The target is a cupin domain-containing protein from Bacillaceae.

Target sequence (residues cited without a prefix): MENIFNLQELMNKFKGSEHSYNEFFNTSSMSVGIYELKAGEIDTQQPHTEDELYFIISGESQMFVGENHFTVKDGSFVFVEKNVKHQFYDIKKDLTVIVIFSPAEYTLAK

Starting antibody Fv (heavy chain H: and light chain L:, each numbered sequentially): VH: EVQLQQSGPELEKPGASVKISCMASGYDFTKYAMNWVKQSNGKSLEWIGNIVPSNGRTRYNQKFKDKATLTVDKSSSTAYMQLKSLTSEDSAVYYCARWNMSLDTDEDDDYWGQGTSVTVSS VL: DIVMTQSPATLSVTPGDRVSLSCRASQSIGFFLHWYQQKSHESPRLLIKYASKSVIPSRFSGSGSGSDFTLSINSVEPEDVGVYYCQNLFQGEITFGSGTKLEIK

All structures and effects on binding here are computed predictions, not measurements.

## Mutant 1

Problem: H:Asn55 in CDR-H2 grazes Ser17, and L:Glu93 in CDR-L3 has no lasting target contact. Categorise H:N55K + L:E93Q as affinity-enhancing, affinity-reducing or affinity-neutral.

Solution: Predicted to be affinity-enhancing. This mutant becomes the template, the best design so far, on which further swaps are made and judged. H:Lys55 hydrogen-bonds to the backbone of Lys15 in a helix, and L:Gln93 to Gln46 in a loop. Lysine's longer reach or the removal of glutamate's charge may be responsible.

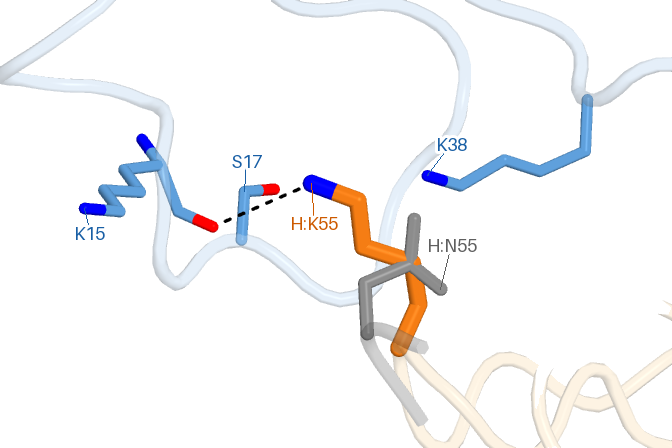
H:N55K near Lys15, Ser17 and Lys38, with the old side chain gray, the new one orange and target residues blue. Each close-up shows one of several predicted models, with close polar atoms joined by dashes; some don't hold up in repeat predictions, and the text doesn't count them.

## Mutant 2

Problem: H:Gly56 in CDR-H2 brushes Glu18. H:Leu103 in CDR-H3 rests against the strand residues Tyr89 and Asp90, its backbone hydrogen-bonded to Asp90. Would H:G56M + H:L103M compromise the binder's hold?

Solution: Unlikely; the predicted hold is about the same, and the template stays. Both methionines reproduce the old contacts, although neighbouring ones shift. Methionine, being flexible and nonpolar, plausibly stands in for leucine.

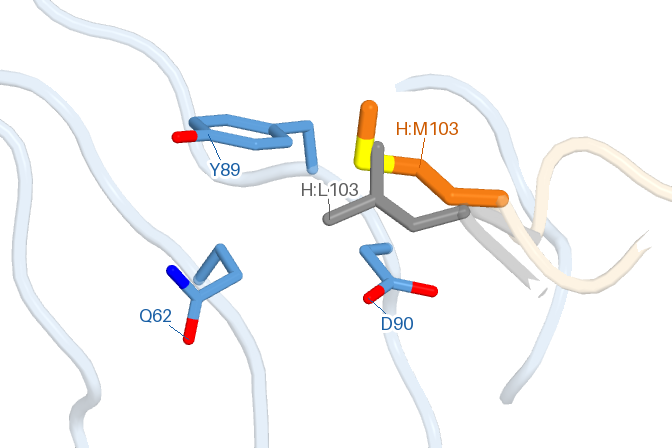
H:L103M beside Gln62, Tyr89 and Asp90.

## Mutant 3

Problem: H:Glu107 in CDR-H3 has no regular target partner, while L:Gln93 hydrogen-bonds to Gln46. Does H:E107D + L:Q93A gain or lose affinity?

Solution: Neither; computed affinity is essentially unchanged, so the template is kept. Neither new residue steadily engages the target. Alanine cannot make the Gln46 bond, which therefore seems dispensable.

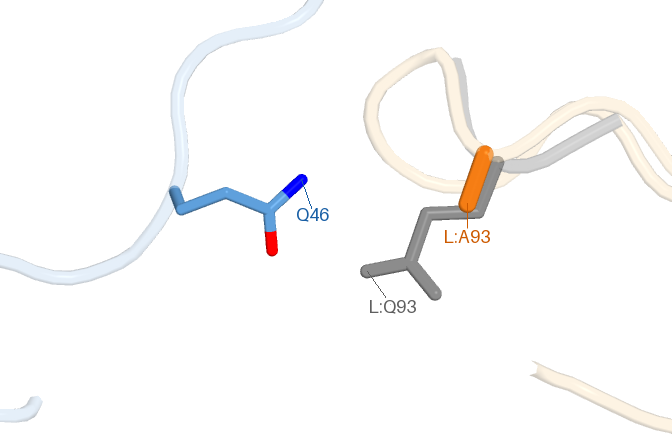
L:Q93A beside Gln46.

## Mutant 4

Problem: L:Phe32 in CDR-L1 lies against the strand residues Phe64, Gln87 and Tyr89. L:Gln91 in CDR-L3 touches Gln87 and hydrogen-bonds to the backbones of Gln45 and His86, while its own backbone bonds to Gln46 and Gln87. How does L:F32K + L:Q91F affect recognition?

Solution: Predicted recognition suffers greatly, and the template stands. The binder cannot be placed reliably, so its contacts are unknown. Lysine would bring charge to an aromatic patch, and phenylalanine would replace hydrogen bonds with bulk; either could be the cause.

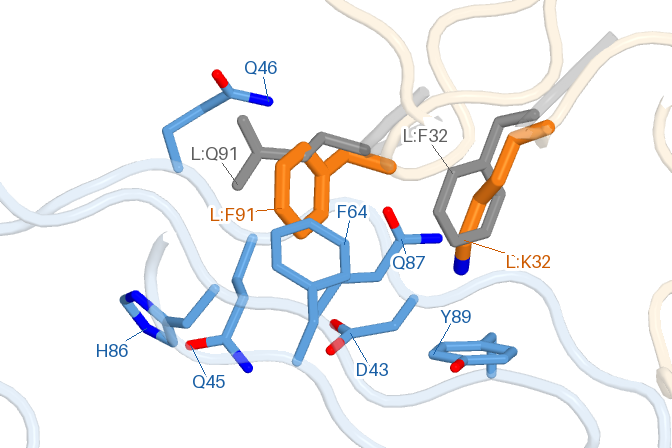
L:F32K + L:Q91F overlaid on the template's pose, near Gln45, Phe64, His86, Gln87 and Tyr89.

## Mutant 5

Problem: H:Trp99 in CDR-H3 skims Ile42, and L:Gln91 bridges Gln45 and Gln46 to His86 and Gln87. True or false: H:W99L + L:Q91H changes binding very little.

Solution: False; modelled binding deteriorates, and both swaps are dropped. H:Leu99 makes no stable contact. L:His91 meets Pro47, Lys85 and His86 and keeps the hydrogen bonds except that to Gln46, while H:Lys55 releases Lys15. The rigid histidine may fit less well, or tryptophan's bulk may have supported CDR-H3.

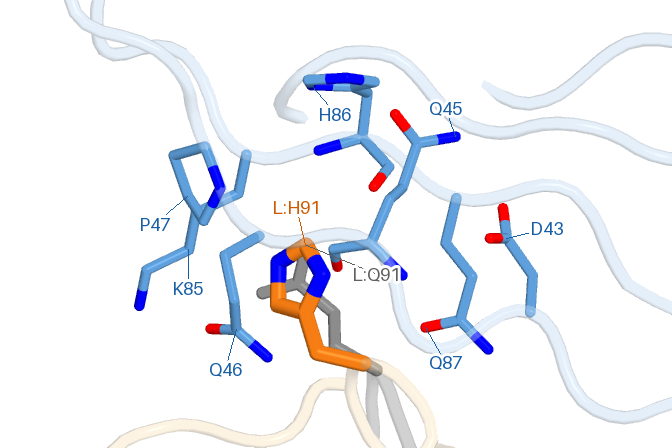
L:Q91H among Gln45, Gln46, Pro47, Lys85, His86 and Gln87.

## Mutant 6

Problem: H:Leu103 contacts Tyr89 and Asp90, and L:Phe32 covers Phe64, Gln87 and Tyr89. Categorise the effect of H:L103K + L:F32K on affinity.

Solution: Predicted to be strongly affinity-reducing, so the template remains. No dependable model of the complex emerges. Both mutants carrying L:F32K behave this way, suggesting that the aromatic patch needs a nonpolar partner, though neither isolates that swap.

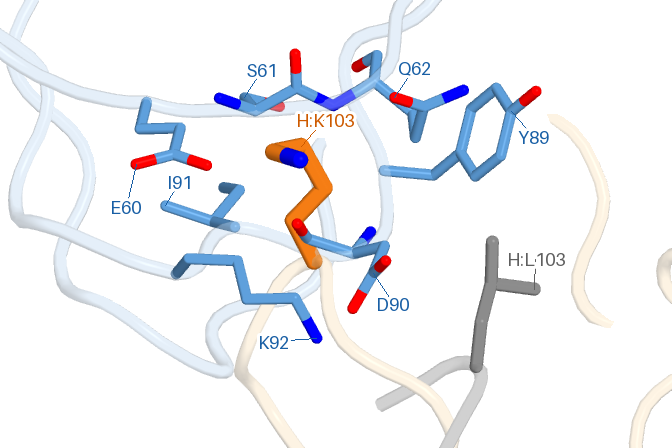
H:L103K overlaid on the template's pose, near Glu60, Gln62, Tyr89, Asp90 and Lys92.

## Mutant 7

Problem: H:Leu103 leans on Tyr89 and Asp90. Would H:L103N alone, similar in size but polar, compromise the hold?

Solution: Yes, the hold is expected to weaken, and leucine stays. H:Asn103 retains the packing and backbone bond with Asp90 but leaves Tyr89, and CDR-H2 contacts rearrange. An amide is costlier to remove from water, so it probably suits this surface less well.

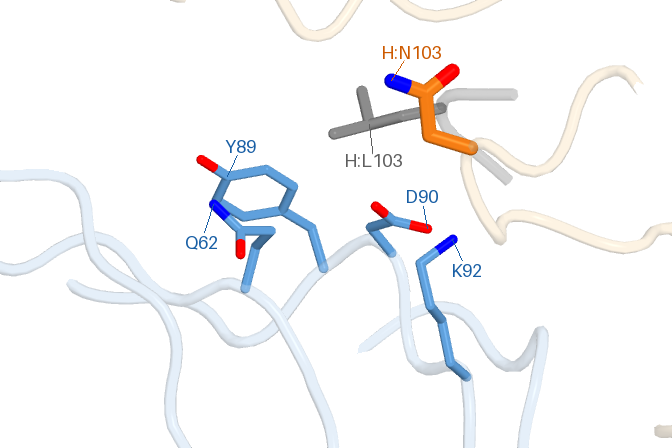
H:L103N beside Gln62, Tyr89, Asp90 and Lys92.

## Mutant 8

Problem: H:Gly56 just reaches Glu18, and H:Leu103 sits against Tyr89 and Asp90. Say whether H:G56R + H:L103M gains or loses affinity.

Solution: Neither, by prediction, and the template is unchanged. H:Met103 again preserves leucine's contacts. H:Arg56 only grazes Glu18, forming no salt bridge despite the opposite charge, so this position appears peripheral.

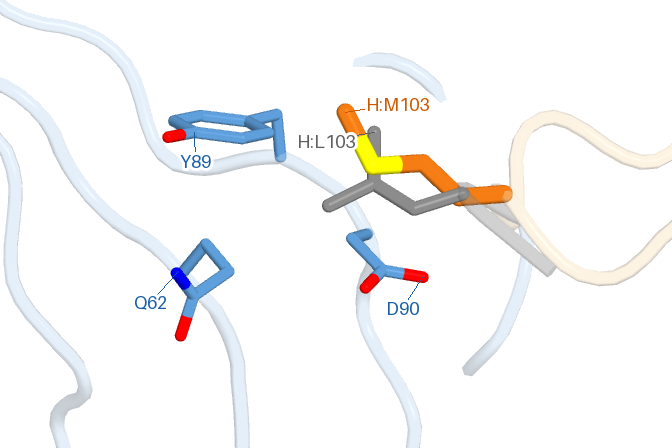
H:L103M with Gln62, Tyr89 and Asp90.

## Mutant 9

Problem: H:Arg59 in CDR-H2 hydrogen-bonds to the loop residues Ser20 and Thr44 and rests on the latter. L:Gln91 bonds to Gln45, Gln46, His86 and Gln87. What does H:R59H + L:Q91L do to recognition?

Solution: Predicted recognition improves, and this becomes the template. H:His59 lies against Glu41 and Thr44. L:Leu91 contacts Lys85 and keeps its backbone bond to Gln87. Nonpolar contact along the lysine's carbon chain may outweigh the lost hydrogen bonds, which compete with water, but neither swap can be credited alone.

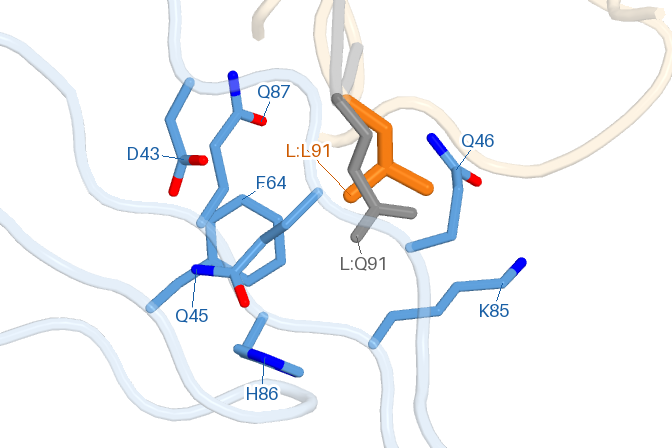
L:Q91L among Gln45, Gln46, Phe64, Lys85, His86 and Gln87.

## Mutant 10

Problem: H:Glu107 still lacks a consistent target contact. True or false: H:E107D alone changes binding very little.

Solution: True, as computed, and the swap is not retained. H:Asp107 brushes Lys92, and H:His59 leaves Glu41. Shortening a side chain at the rim while keeping its charge apparently matters little.

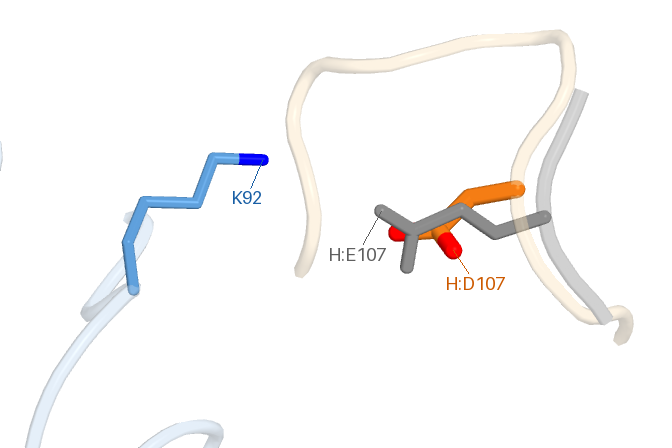
H:E107D near Lys92.

## Mutant 11

Problem: H:Lys31 in CDR-H1 skims Ala39, and L:Phe90 in CDR-L3 presses against Phe64 and Lys85. Categorise the effect of H:K31V + L:F90P on affinity.

Solution: Strongly affinity-reducing in the prediction; the template stays. The binder's placement is too uncertain to assign contacts. Proline is the likelier cause, since it removes an aromatic ring and constrains the loop backbone, but H:K31V may contribute.

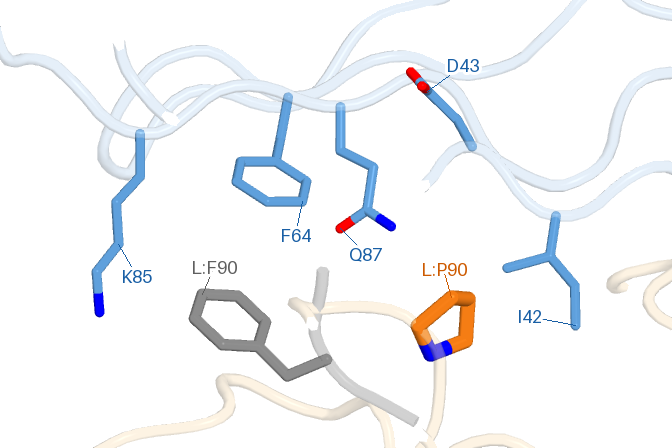
L:F90P overlaid on the template's pose, near Ile42, Asp43, Phe64, Lys85 and Gln87.

## Mutant 12

Problem: H:Ser54 in CDR-H2 lightly touches Lys38, and H:Asp104 in CDR-H3 forms a salt bridge with the loop residue Lys92. Would H:S54T + H:D104I compromise the hold?

Solution: Yes, the predicted hold weakens severely, and both swaps are discarded. H:Thr54 now packs against Lys38, but H:Ile104 scarcely reaches Lys92. Losing the charge pair is the most plausible explanation, although the swaps are not separated.

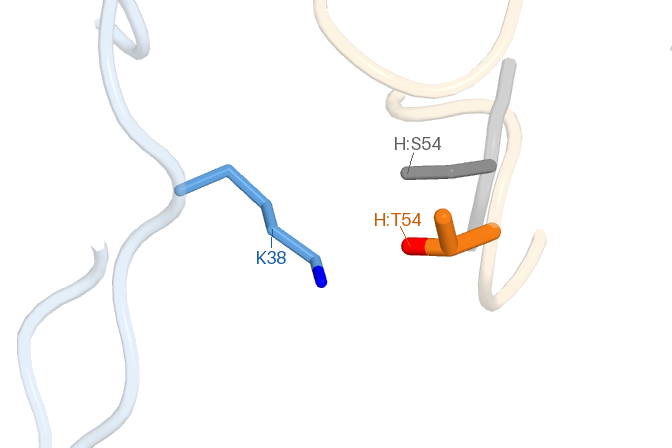
H:S54T beside Lys38.

## Mutant 13

Problem: H:Lys31 grazes Ala39, and H:Leu103 meets Tyr89 and Asp90. Does H:K31R + H:L103F gain or lose affinity?

Solution: It is predicted to lose affinity, leaving the template in place. H:Arg31 brushes Ala39 and Asp94, and H:Phe103 keeps leucine's contacts, so the local contacts do not explain the loss. Elsewhere H:Val52 and H:His59 part from Glu41, perhaps because added bulk shifts the fit.

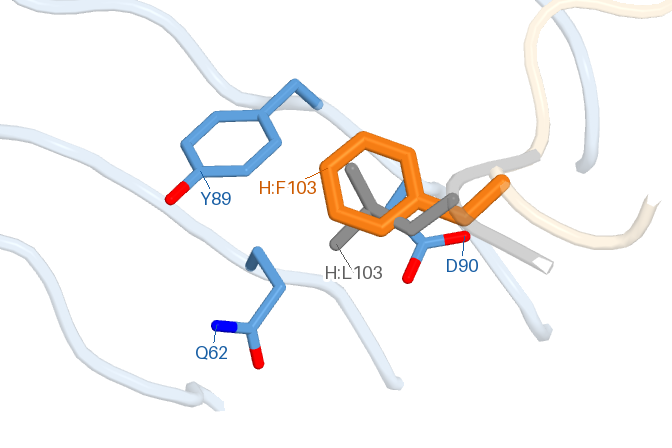
H:L103F beside Gln62, Tyr89 and Asp90.

## Mutant 14

Problem: H:Ala33 in CDR-H1 has no persistent contact with the target. How does H:A33S affect recognition?

Solution: Modelled recognition improves, and serine joins the template. H:Ser33 makes only glancing contact with the loop residue Glu41, while H:Arg57 gains a hydrogen bond to the Glu36 backbone. A small hydroxyl may suit the acidic neighbour or help settle CDR-H2, though the contacts offer limited evidence.

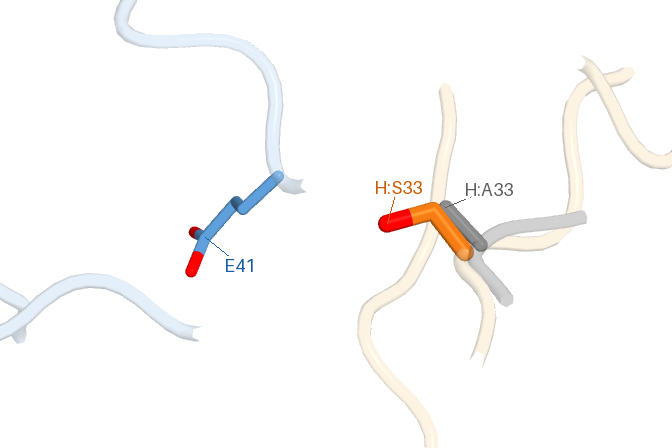
H:A33S beside Glu41.

## Mutant 15

Problem: L:Phe90 rests against Phe64 and Lys85. True or false: L:F90Y changes binding very little.

Solution: True; predicted binding is similar, and the template keeps phenylalanine. L:Tyr90 has the same partners, suggesting that the ring is what counts. H:Arg57 loses its Glu36 bond without evident cost, so that bond alone is unlikely to explain the gain from H:A33S.

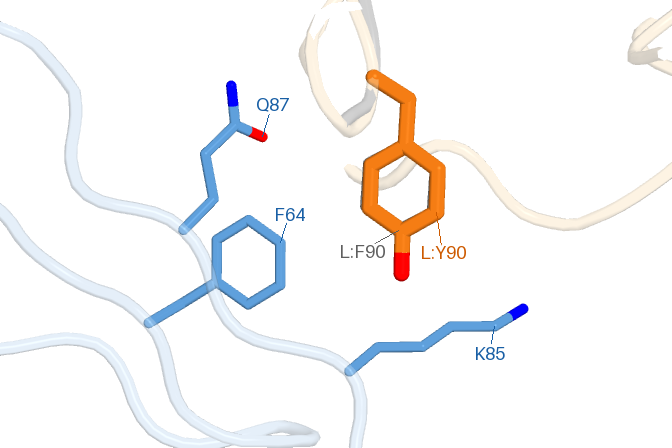
L:F90Y beside Phe64, Lys85 and Gln87.

## Mutant 16

Problem: In the current template, H:Leu103 touches Asp90 and bonds to it through its own backbone. L:Leu91 lies against Phe64 and Lys85, its backbone bonded to Gln87. Categorise the effect of H:L103N + L:L91A on affinity.

Solution: Computed to be strongly affinity-reducing, so neither swap is kept. H:Asn103 holds the Asp90 contacts. L:Ala91 retains Lys85 and Gln87 but falls short of Phe64, and L:Gln93 releases Gln46. H:L103N is already unfavorable alone in an earlier template, and the lost nonpolar packing probably adds to the cost.

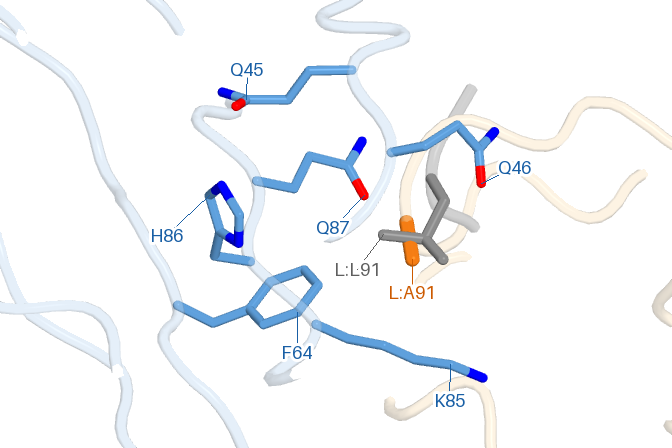
L:L91A among Gln46, Phe64, Lys85, His86 and Gln87.

## Mutant 17

Problem: H:Leu103 sits against Asp90, and L:Leu89 in CDR-L3 skims Gln87. Would H:L103R + L:L89E compromise the hold?

Solution: Yes, the modelled hold weakens sharply, and the template stands. Yet H:Arg103 adds a salt bridge to Asp90, and L:Glu89 touches Ile42 and hydrogen-bonds to Gln87. These gains do not explain the outcome. Partly burying new charges may cost more than the bonds repay, and CDR-H2 contacts also rearrange.

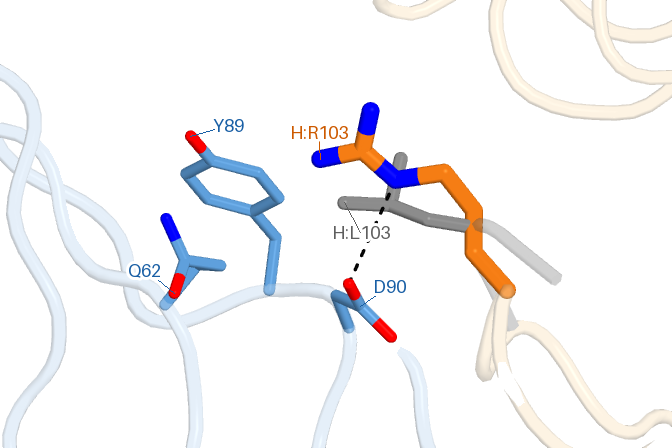
H:L103R beside Gln62, Tyr89 and Asp90.

## What the target wants

The best design overall is mutant 14, carrying H:A33S + H:N55K + H:R59H + L:Q91L + L:E93Q. It is predicted to bind far better than the starting design, with a confidently modelled interface.

Final sequence: VH: EVQLQQSGPELEKPGASVKISCMASGYDFTKYSMNWVKQSNGKSLEWIGNIVPSKGRTHYNQKFKDKATLTVDKSSSTAYMQLKSLTSEDSAVYYCARWNMSLDTDEDDDYWGQGTSVTVSS VL: DIVMTQSPATLSVTPGDRVSLSCRASQSIGFFLHWYQQKSHESPRLLIKYASKSVIPSRFSGSGSGSDFTLSINSVEPEDVGVYYCQNLFLGQITFGSGTKLEIK

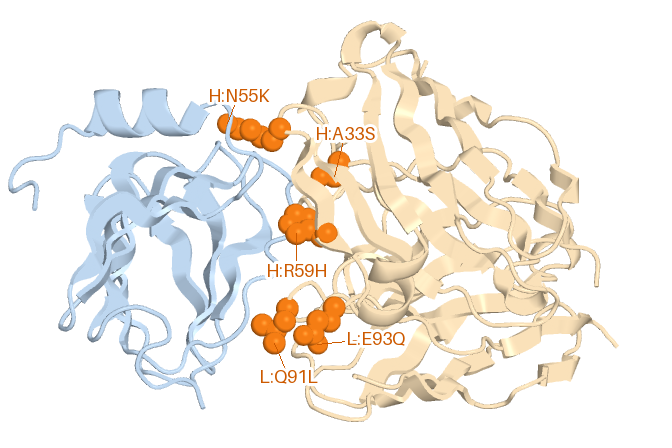
The final complex, with the target pale blue, the binder pale orange and side chains that differ from the start as orange spheres.

On the light chain, the predictions favor nonpolar cover for the target's strands and the adjoining Lys85. L:Phe31 meets His69 and Tyr89, L:Phe32 meets Phe64 and Tyr89, and L:Phe90 and L:Leu91 share Phe64 and Lys85. Tyrosine serves about equally at L:90, and the L:Gln93 hydrogen bond appears optional.

In CDR-H3, they favor leucine or methionine at H:103, with its backbone bonded to Asp90, and an acidic H:104 facing Lys92. Around Glu41, serine at H:33 is the only swap shown to help alone; H:Lys55 and H:His59, like L:Leu91, belong to favorable pairs. H:Arg57 forms a salt bridge with Glu41 and H:Met101 covers Ile42, but these residues and L:Phe31 are never varied.

The predictions disfavor asparagine at H:103. On the less direct evidence of paired swaps, they also argue against charge or an aromatic ring there, lysine at L:32, glutamate at L:89, proline at L:90, alanine or a ring at L:91, and loss of the acid at H:104. Overall, they favor preserving well-fitted nonpolar contacts and the Lys92 salt bridge over simply adding polar bonds.